User: The target is a UspA domain-containing protein from Bacilli.

Target sequence: MKELTDFEVKIHRYNRILVAIDSDDFVSSKPAFEYACTTARLFDIPLGIVTVLETGDLNIFQTLSPDTLSDRRSEVAHLVDTYVEKAKAFGVLEVTPYLSEGKPGHVIVDTIIPEFKPDLVVVGSERKNNRSTIGSQAAHIVRYAPCSVIVVRN

Starting nanobody, numbered sequentially along the chain: QVQLVESGGGLVQAGGSLRLSCTASGYSIIDANLAWYRQAPGKERELVAAIDSGGSTNYADSVKGRFTISRDNTKNTVSLQMDSLKPEDTAVYYCNAKLRLGDSSIIWHFWGQGTQVTVSS

The two are predicted to dock like this:
């Protein structure tokens, strides 16, 4: 193993972080958001914040009135504004919000990652029956993202 | 829901032309900033052309003089005329819309599924 014997550890760091937040689950999003903000501040690197308004359950959204959908969009946008303000107050200098609609894991992997070009994606876990689990959207990101992924558990 | 659907891709010989079209549904594009991006295999997605709500355009250096972006707000479409095509233009081309929804100033980002353009030598 001459290559390993001659190997020297060099600094490995991330240069662009994307954190995915769930607009309906602050508790699961909080640890992931805090980790992403801490890392972005420590290394003075860009932070992207993505929230996708889930339309993957089409039956529910197909029956929503236009006024109800508009209200949901406004709520999610204001929530993301709050996350941006909290990141900036914590000392993250470059923060970019991303909002979209669809299946969160697919939208993030297929569109937001190619746009923001992160080398690290940070996602939260879900709580079910007082256990931390990896949800289907986070699992899709872990499986298909072209970059490193950290799942921050509760 | 907002959907973007691209059309007009295909196989063409070098020096040829294609016209891509992208139709939005579920929202009016009149106030949107619209763009075409492309992604070749193993490469990062890159901006090709953009057109803002006022009609101002911007192009990647590699396509200036060959590609023309346009919008038709009455048909809810954005188009990309691609002339003098080169093998290097081979990629999946994506329509992108950036627009405000709801009562916030924050921009929502929408993407099409993509259309393949292949330029043979």
């Amino acid at each position: 193993m001459k290559e390993l014997t001659d190997f020297e550890v060099k600094i490995h760091r991330y240069n662009r972080i994307l954190v995915a937040i769930d607009s309906d689950d602050f508790v699961s999003s909080k640890p992931a958001f805090e980790y992403a903000c801490t890392t972005a501040r420590l290394f003075d690197i860009p932070l992207g914040i993505v929230t996708v308004l889930e339309t993957g359950d089409l039956n529910i959204f197909q029956t929503l009135s236009p006024d109800t959908l508009s209200d949901r969009r406004s709520e999610v946008a204001h929530l993301v504004d709050t996350y941006v303000e909290k990141a900036k107050a914590f000392g993250v200098l470059e923060v970019t919000p991303y909002l979209s609609e669809g299946k969160p894991g697919h939208v993030i992997v297929d569109t937001i990652i190619p746009e923001f070009k992160p080398d690290l994606v940070v996602v939260g876990s879900e709580r079910k029956n007082n256990r931390s689990t990896i949800g289907s959207q986070a699992a899709h990101i872990v499986r298909y993202a072209p970059c490193s992924v950290i799942v921050v558990r509760n | 829901q907002v959907q973007l659907v691209e059309s007009g891709g295909g196989l063409v010989q070098a020096g040829g032309s294609l016209r891509l079209s992208c139709t939005a549904s579920g929202y009016s594009i009149i106030d949107a900033n619209l763009a075409w991006y492309r992604q070749a295999p193993g490469k990062e997605r890159e901006l090709v052309a953009a057109i803002d709500s006022g009609g101002s355009t911007n192009y990647a250096d590699s396509v200036k003089g060959r590609f023309t972006i346009s919008r038709d707000n009455t048909k809810n479409t954005v188009s990309l005329q691609m002339d003098s095509l080169k093998p290097e233009d081979t990629a999946v081309y994506y329509c992108n819309a950036k627009l405000r929804l709801g009562d916030s100033s924050i921009i929502w980002h929408f993407w099409g599924q993509g259309t393949q353009v292949t330029v043979s030598s």

Reply: Every structure and binding effect here comes from computational prediction, and none is measured.

User: In the binder's CDR3, F110 packs against the target's E101. Is the F110G mutant predicted to bind weaker than the starting design, or stronger?

Reply: Weaker, the prediction suggests. The model no longer places the binder with confidence. Glycine removes the ring and loosens the backbone, and either could unsettle the loop.

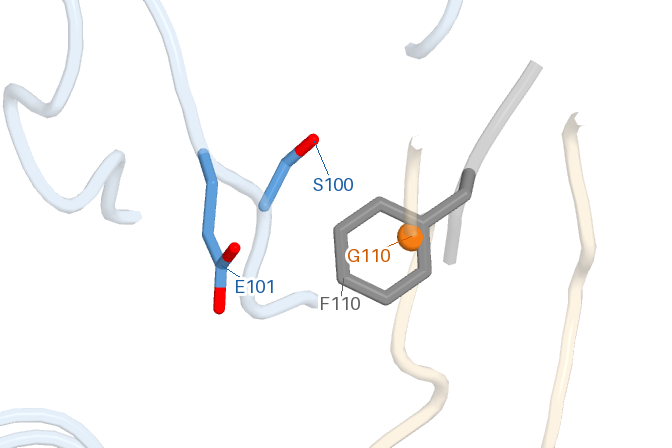
F110G near target S100 and E101, with the old side chain in gray, the new one in orange and target residues in blue. Dashes in these pictures mark polar contacts in a single prediction; some don't hold up in repeat predictions, and the text doesn't count them.

User: Binder L101, also in CDR3, rests on the target's helical R73. If we make L101M together with F110M, do we lose predicted affinity?

Reply: Yes, predicted affinity falls, and no reliable pose emerges. Two flexible methionines may hold the loop less firmly, but their effects can't be separated.

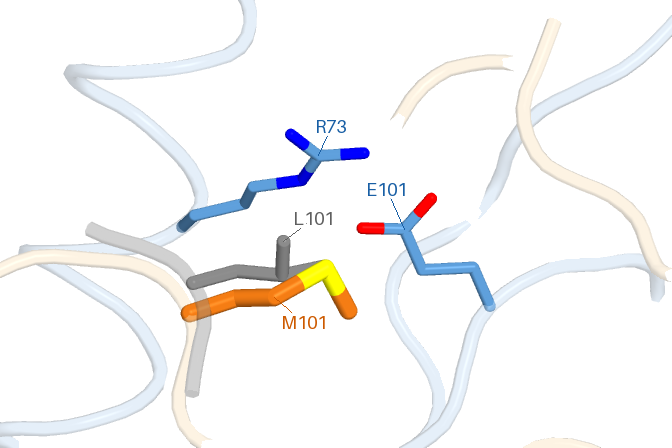
L101M with target R73 and E101.

User: Does F110L alone, replacing the ring that lies on target E101, outperform the running best?

Reply: No, it is predicted to underperform, with an uncertain binding mode. Leucine is still hydrophobic, so greasiness alone seems insufficient here.

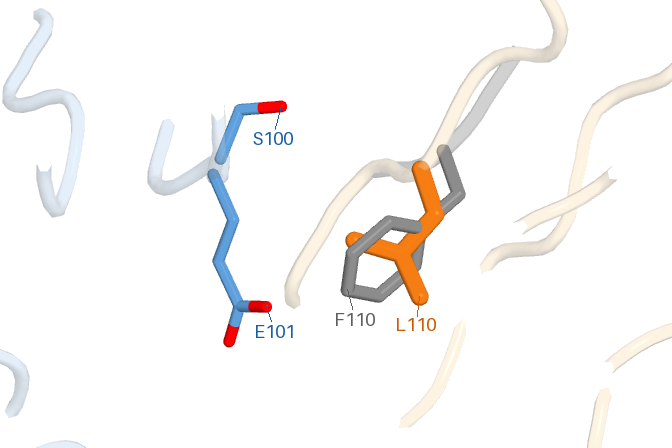
F110L with target S100 and E101.

User: CDR3's H109 packs on target Y98 and E115, hydrogen bonds to E115 and S100, and pairs backbones with target L99. Is H109S expected to bind weaker or stronger?

Reply: It is expected to be weaker, and the model can't settle on a pose. Serine is probably too short to span the gap between the target's strand at Y98 and its helix at E115.

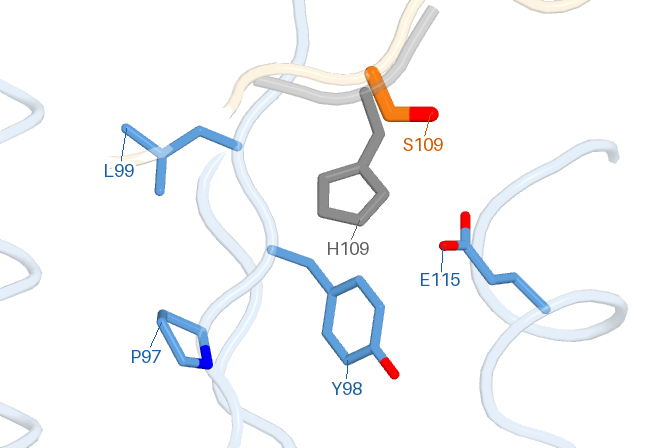
H109S with target P97, Y98, L99 and E115.

User: CDR3's D103 hydrogen bonds to target H78 and, through a backbone contact, to S74. If we make D103S, do we lose modelled affinity?

Reply: No, predicted affinity is roughly kept. Serine retains the bond to H78 and drops the one to S74, suggesting that neither the lost bond nor the negative charge is essential. With no gain, the starting design remains the running best.

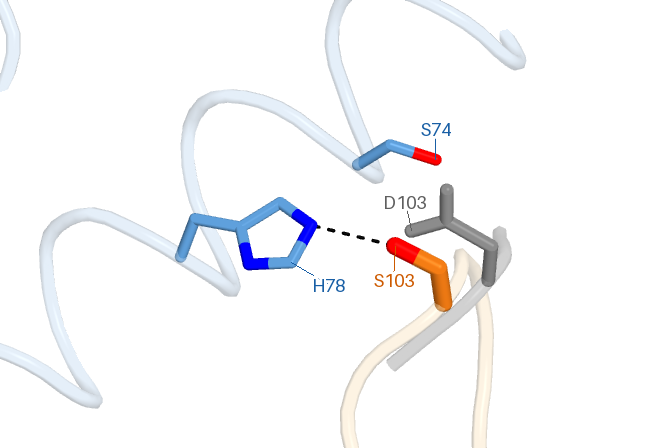
D103S with target S74 and H78.

User: Does F110V, another replacement for the ring against target E101, outperform the running best?

Reply: No, it underperforms in the prediction and has no dependable pose. Glycine, leucine and valine all fall short, which suggests a need for phenylalanine's broad, flat surface.

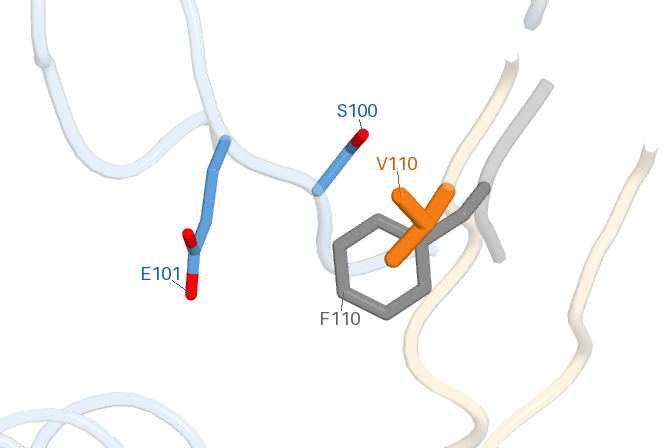
F110V with target S100 and E101.

User: H109F swaps out the histidine that packs on target Y98 and hydrogen bonds to E115. Is it predicted to bind weaker or stronger?

Reply: Much stronger, by the prediction, and it becomes the running best. F109 gives up the bonds to E115 and S100 but keeps the backbone pairing with target L99, and it packs against Y98, S100, T111, I112 and E115. A nonpolar ring probably suits this partly hydrophobic groove between strand and helix better. The pose shifts too: binder Q1 and V2 gain hydrogen bonds to target R73, while binder L101 leaves it.

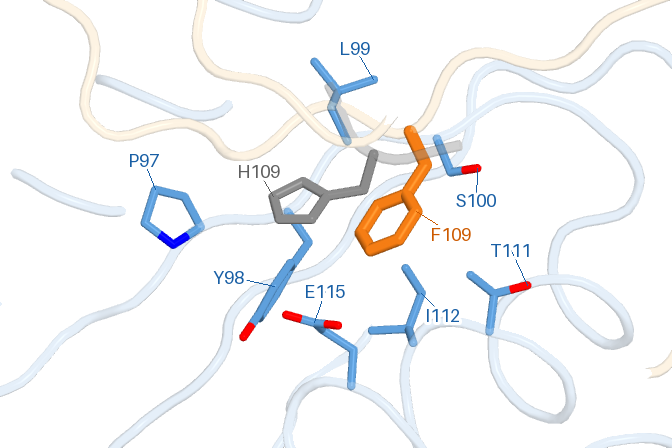
H109F with target Y98, L99, S100, T111, I112 and E115.

User: CDR3's I106 now packs on target A77, V80, P97 and L99, and F109 occupies its groove. If we make I106G and F109L, do we lose predicted affinity?

Reply: Yes, modelled affinity falls. G106 only grazes target D81, P97 and L99, while L109 keeps the backbone pairing and most of the groove contacts. The binder shifts, and its Q1 and V2 lose their bonds to target R73. Stripping the side chain from a hydrophobic patch is a plausible cost, though either mutation could be responsible.

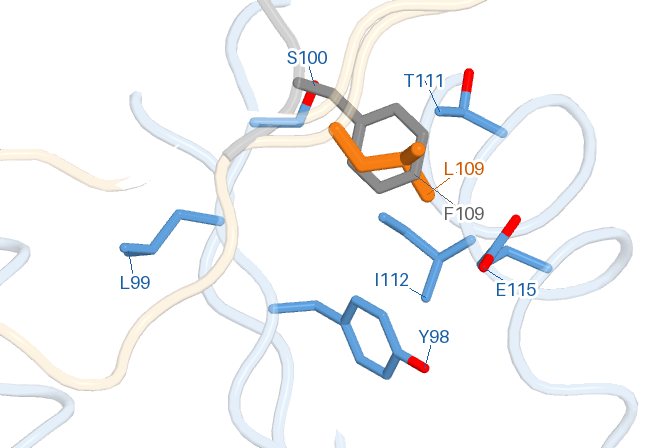
F109L with target Y98, L99, S100, T111, I112 and E115.

User: Does I106L alone, on that patch of target A77, V80, P97 and L99, outperform the running best?

Reply: No, it is predicted to underperform badly. Leucine touches target A77, P97, Y98 and L99 but misses V80, and binder Q1 loses its bond to R73. The two side chains are isomers, so shape probably matters: isoleucine branches closer to the backbone and may fit the patch more snugly.

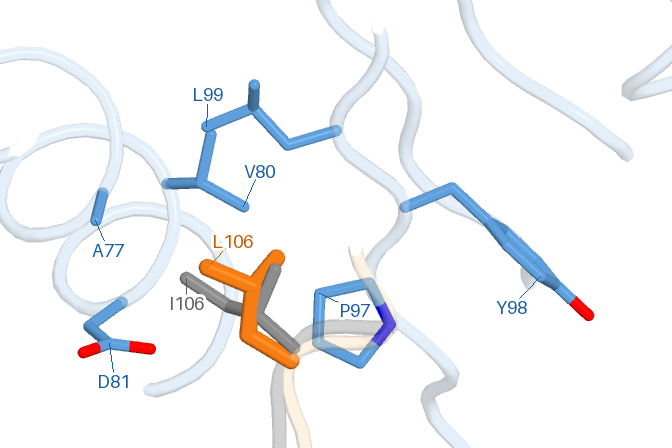
I106L with target A77, V80, D81, P97, Y98 and L99.

User: Binder F109 sits among target Y98, S100, T111, I112 and E115. Is F109W expected to bind weaker or stronger?

Reply: Far weaker, as modelled. No trustworthy pose is found, perhaps because the double ring is too bulky for the groove.

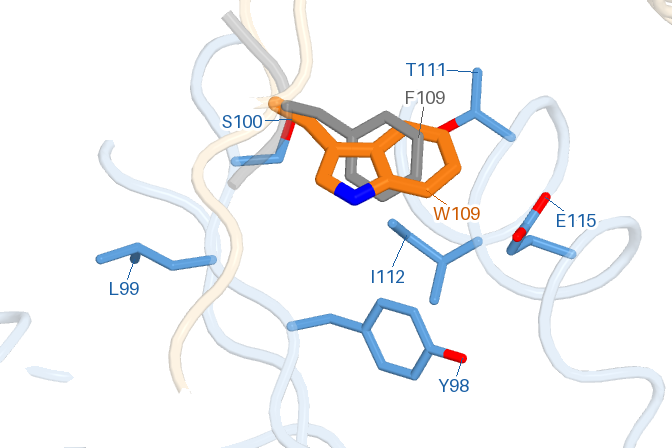
F109W with target Y98, L99, S100, T111, I112 and E115.

User: The binder's D31 in CDR1 and its own L99 in CDR3 make no steady contact with the target. If we make D31T and L99M, do we lose computed affinity?

Reply: No, we are predicted to gain it, and both mutations carry forward into the new running best. Neither new residue touches the target steadily, and binder S104 loses a hydrogen bond to target D81, so the contacts don't explain the gain. An indirect effect on loop shape or charge is possible, and neither mutation can be credited alone.

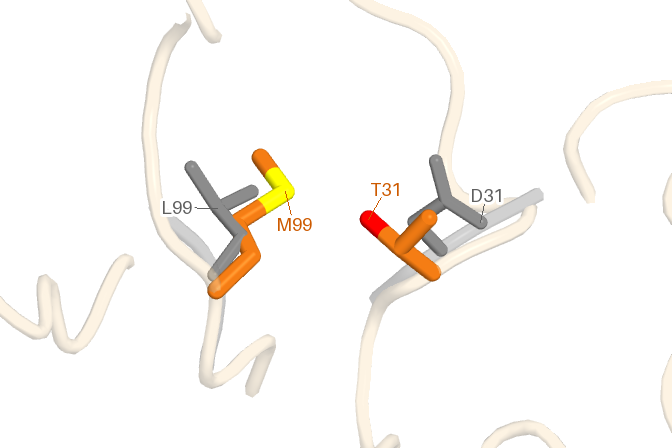
D31T and L99M, with no target residue close enough to be drawn.

User: CDR3's I107 pairs backbones with target P97 and L99 and packs on Y98, while binder F110 now lies against target R73. Does the I107H and F110M mutant outperform the running best?

Reply: No, its computed binding is far weaker. H107 keeps the same contacts, but M110 leaves R73 and only brushes target E101. The pose shifts, bringing binder D103 near the like-charged target D81 and breaking the bonds from binder V2 to R73 and binder E44 to target H106. Losing the ring at 110 fits the earlier pattern, though I107H may also contribute.

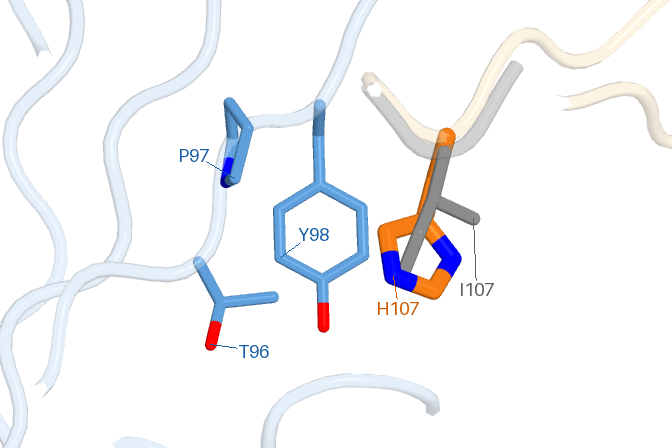
I107H with target T96, P97 and Y98.

User: In CDR3, K98 forms a salt bridge with target E115, and S105 packs on target P97. Is K98Y with S105N predicted to bind weaker or stronger?

Reply: Much weaker, according to the prediction. The new tyrosine still packs on E115 but has no positive charge to pair with it, and N105 makes only glancing contact with P97. Binder Q1 and E44 also lose contacts with target S70 and H106, respectively. The missing salt bridge is a reasonable suspect, but this pair doesn't isolate it.

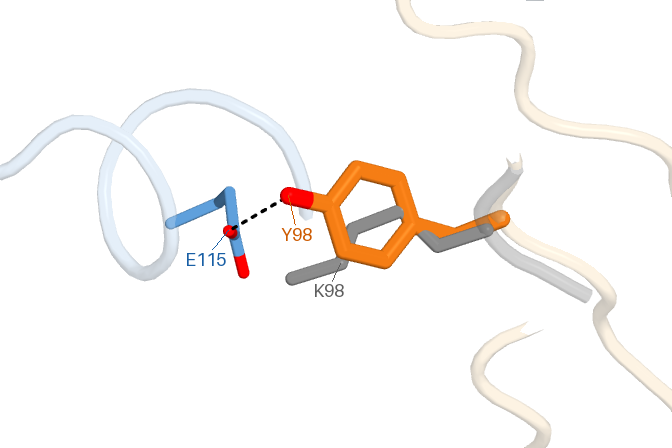
K98Y with target E115.

User: Binder I106 covers the patch around target V80, and F109 lies between target Y98 and I112. If we make I106R and F109L, do we lose modelled affinity?

Reply: Yes, predicted affinity falls sharply. R106 gains a salt bridge to target D81 but loses V80, and L109 no longer packs on Y98, S100 or I112. The binder also shifts. The new charge pair apparently can't make up for poorer hydrophobic packing at the two sites.

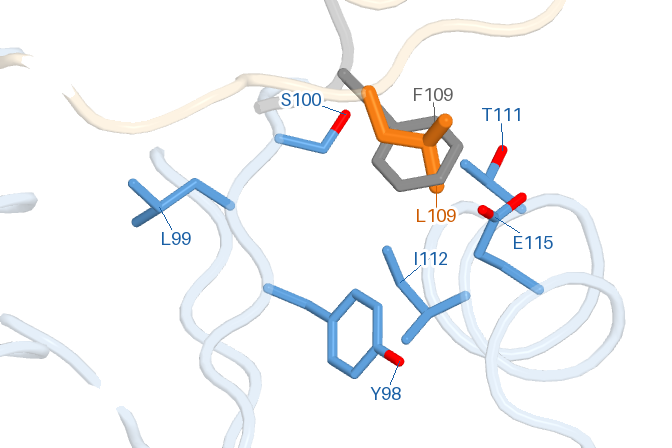
F109L with target Y98, L99, S100, T111, I112 and E115.

User: Does F109S, replacing the ring that packs on target Y98, S100, I112 and E115, outperform the running best?

Reply: No, it is expected to underperform by a wide margin, with no convincing pose. As with H109S, a small polar side chain probably leaves the groove empty.

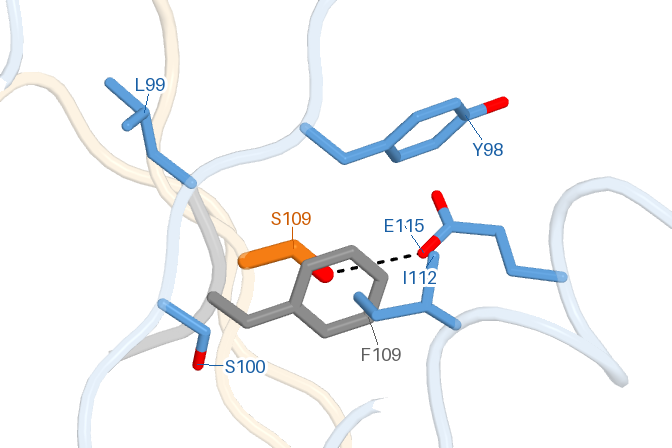
F109S with target Y98, L99, S100, I112 and E115.

User: I106W replaces the isoleucine on target A77, V80, P97 and L99. Is this mutant expected to bind weaker or stronger?

Reply: It is predicted to be far weaker, and the binder's placement becomes uncertain. Tryptophan may be too large to fit here while the neighbouring backbone stays paired with the target's strand.

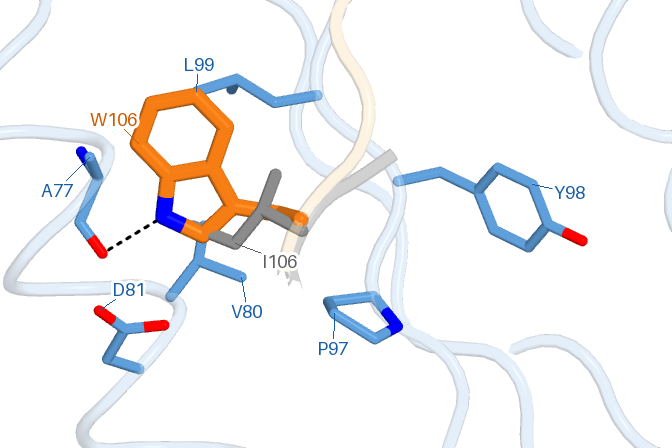
I106W with target A77, V80, D81, P97, Y98 and L99.

User: If we make I106V on that same patch, do we lose predicted affinity?

Reply: Yes, modelled affinity drops steeply. Valine packs on target V80, P97, Y98 and L99 but no longer reaches A77, and binder K98 loses its salt bridge to target E115. Valine branches as isoleucine does but is a carbon shorter, so the patch seems to need both the branching and the reach.

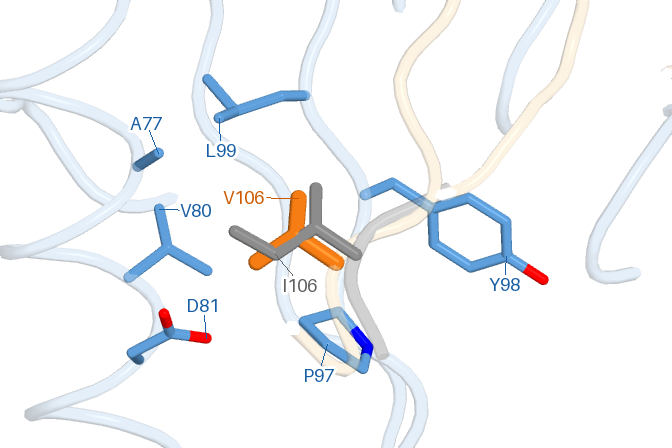
I106V with target A77, V80, D81, P97, Y98 and L99.

User: CDR3's S104 just skims target D81, and F109 sits in the groove by target Y98 and I112. Does S104P with F109Y outperform the running best?

Reply: No, it is predicted to fall far short. P104 still only skims D81, and Y109 keeps the ring's contacts and adds target T111, while binder I106 loses touch with target L99. These small changes don't readily explain so large a drop. Proline may distort the loop, or the hydroxyl may sit poorly in the groove.

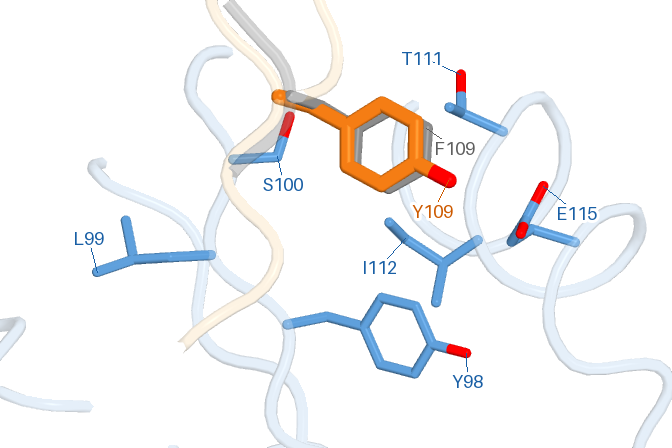
F109Y with target Y98, L99, S100, T111, I112 and E115.

User: Which design is best overall, and what does this target want from a binder?

Reply: The best carries H109F, D31T and L99M. It has a confidently modelled interface and is predicted to bind far better than the starting design.

Final sequence: QVQLVESGGGLVQAGGSLRLSCTASGYSIITANLAWYRQAPGKERELVAAIDSGGSTNYADSVKGRFTISRDNTKNTVSLQMDSLKPEDTAVYYCNAKMRLGDSSIIWFFWGQGTQVTVSS

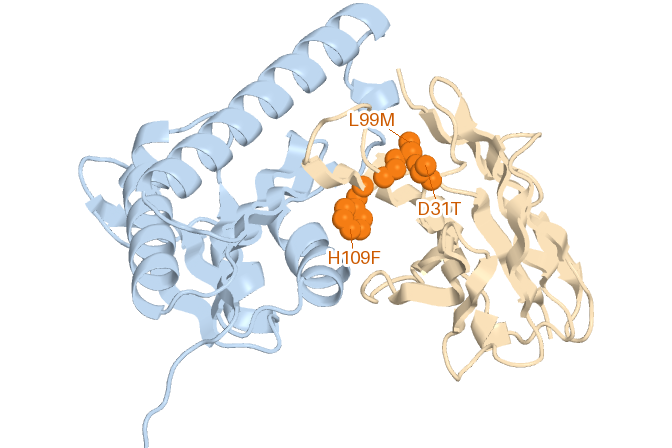
The whole final complex, with the target in pale blue, the binder in pale orange and the side chains that differ from the start as orange spheres.

The predictions favor a CDR3 that runs along the target's strand, with binder I107 and F109 pairing backbones with target P97 and L99. Side chains then anchor it against the nearby helices. Position 109 does best with phenylalanine, in the groove lined by target Y98, S100, I112 and E115. Position 106 favors isoleucine, which touches target A77, V80, P97 and L99 together. Position 110 favors phenylalanine, which ends up against target R73 alongside binder W108.

Around that core, the predictions support keeping binder K98 opposite target E115, though it is only changed as part of a pair. They also favor T31 and M99 together, for reasons the contacts don't reveal. Position 103 tolerates serine in the starting design.

The changes to avoid, by these predictions, are serine or tryptophan at 109, smaller nonaromatic residues at 110, and even close relatives of isoleucine at 106. This target appears to reward closely fitting hydrophobic side chains more than added polar contacts.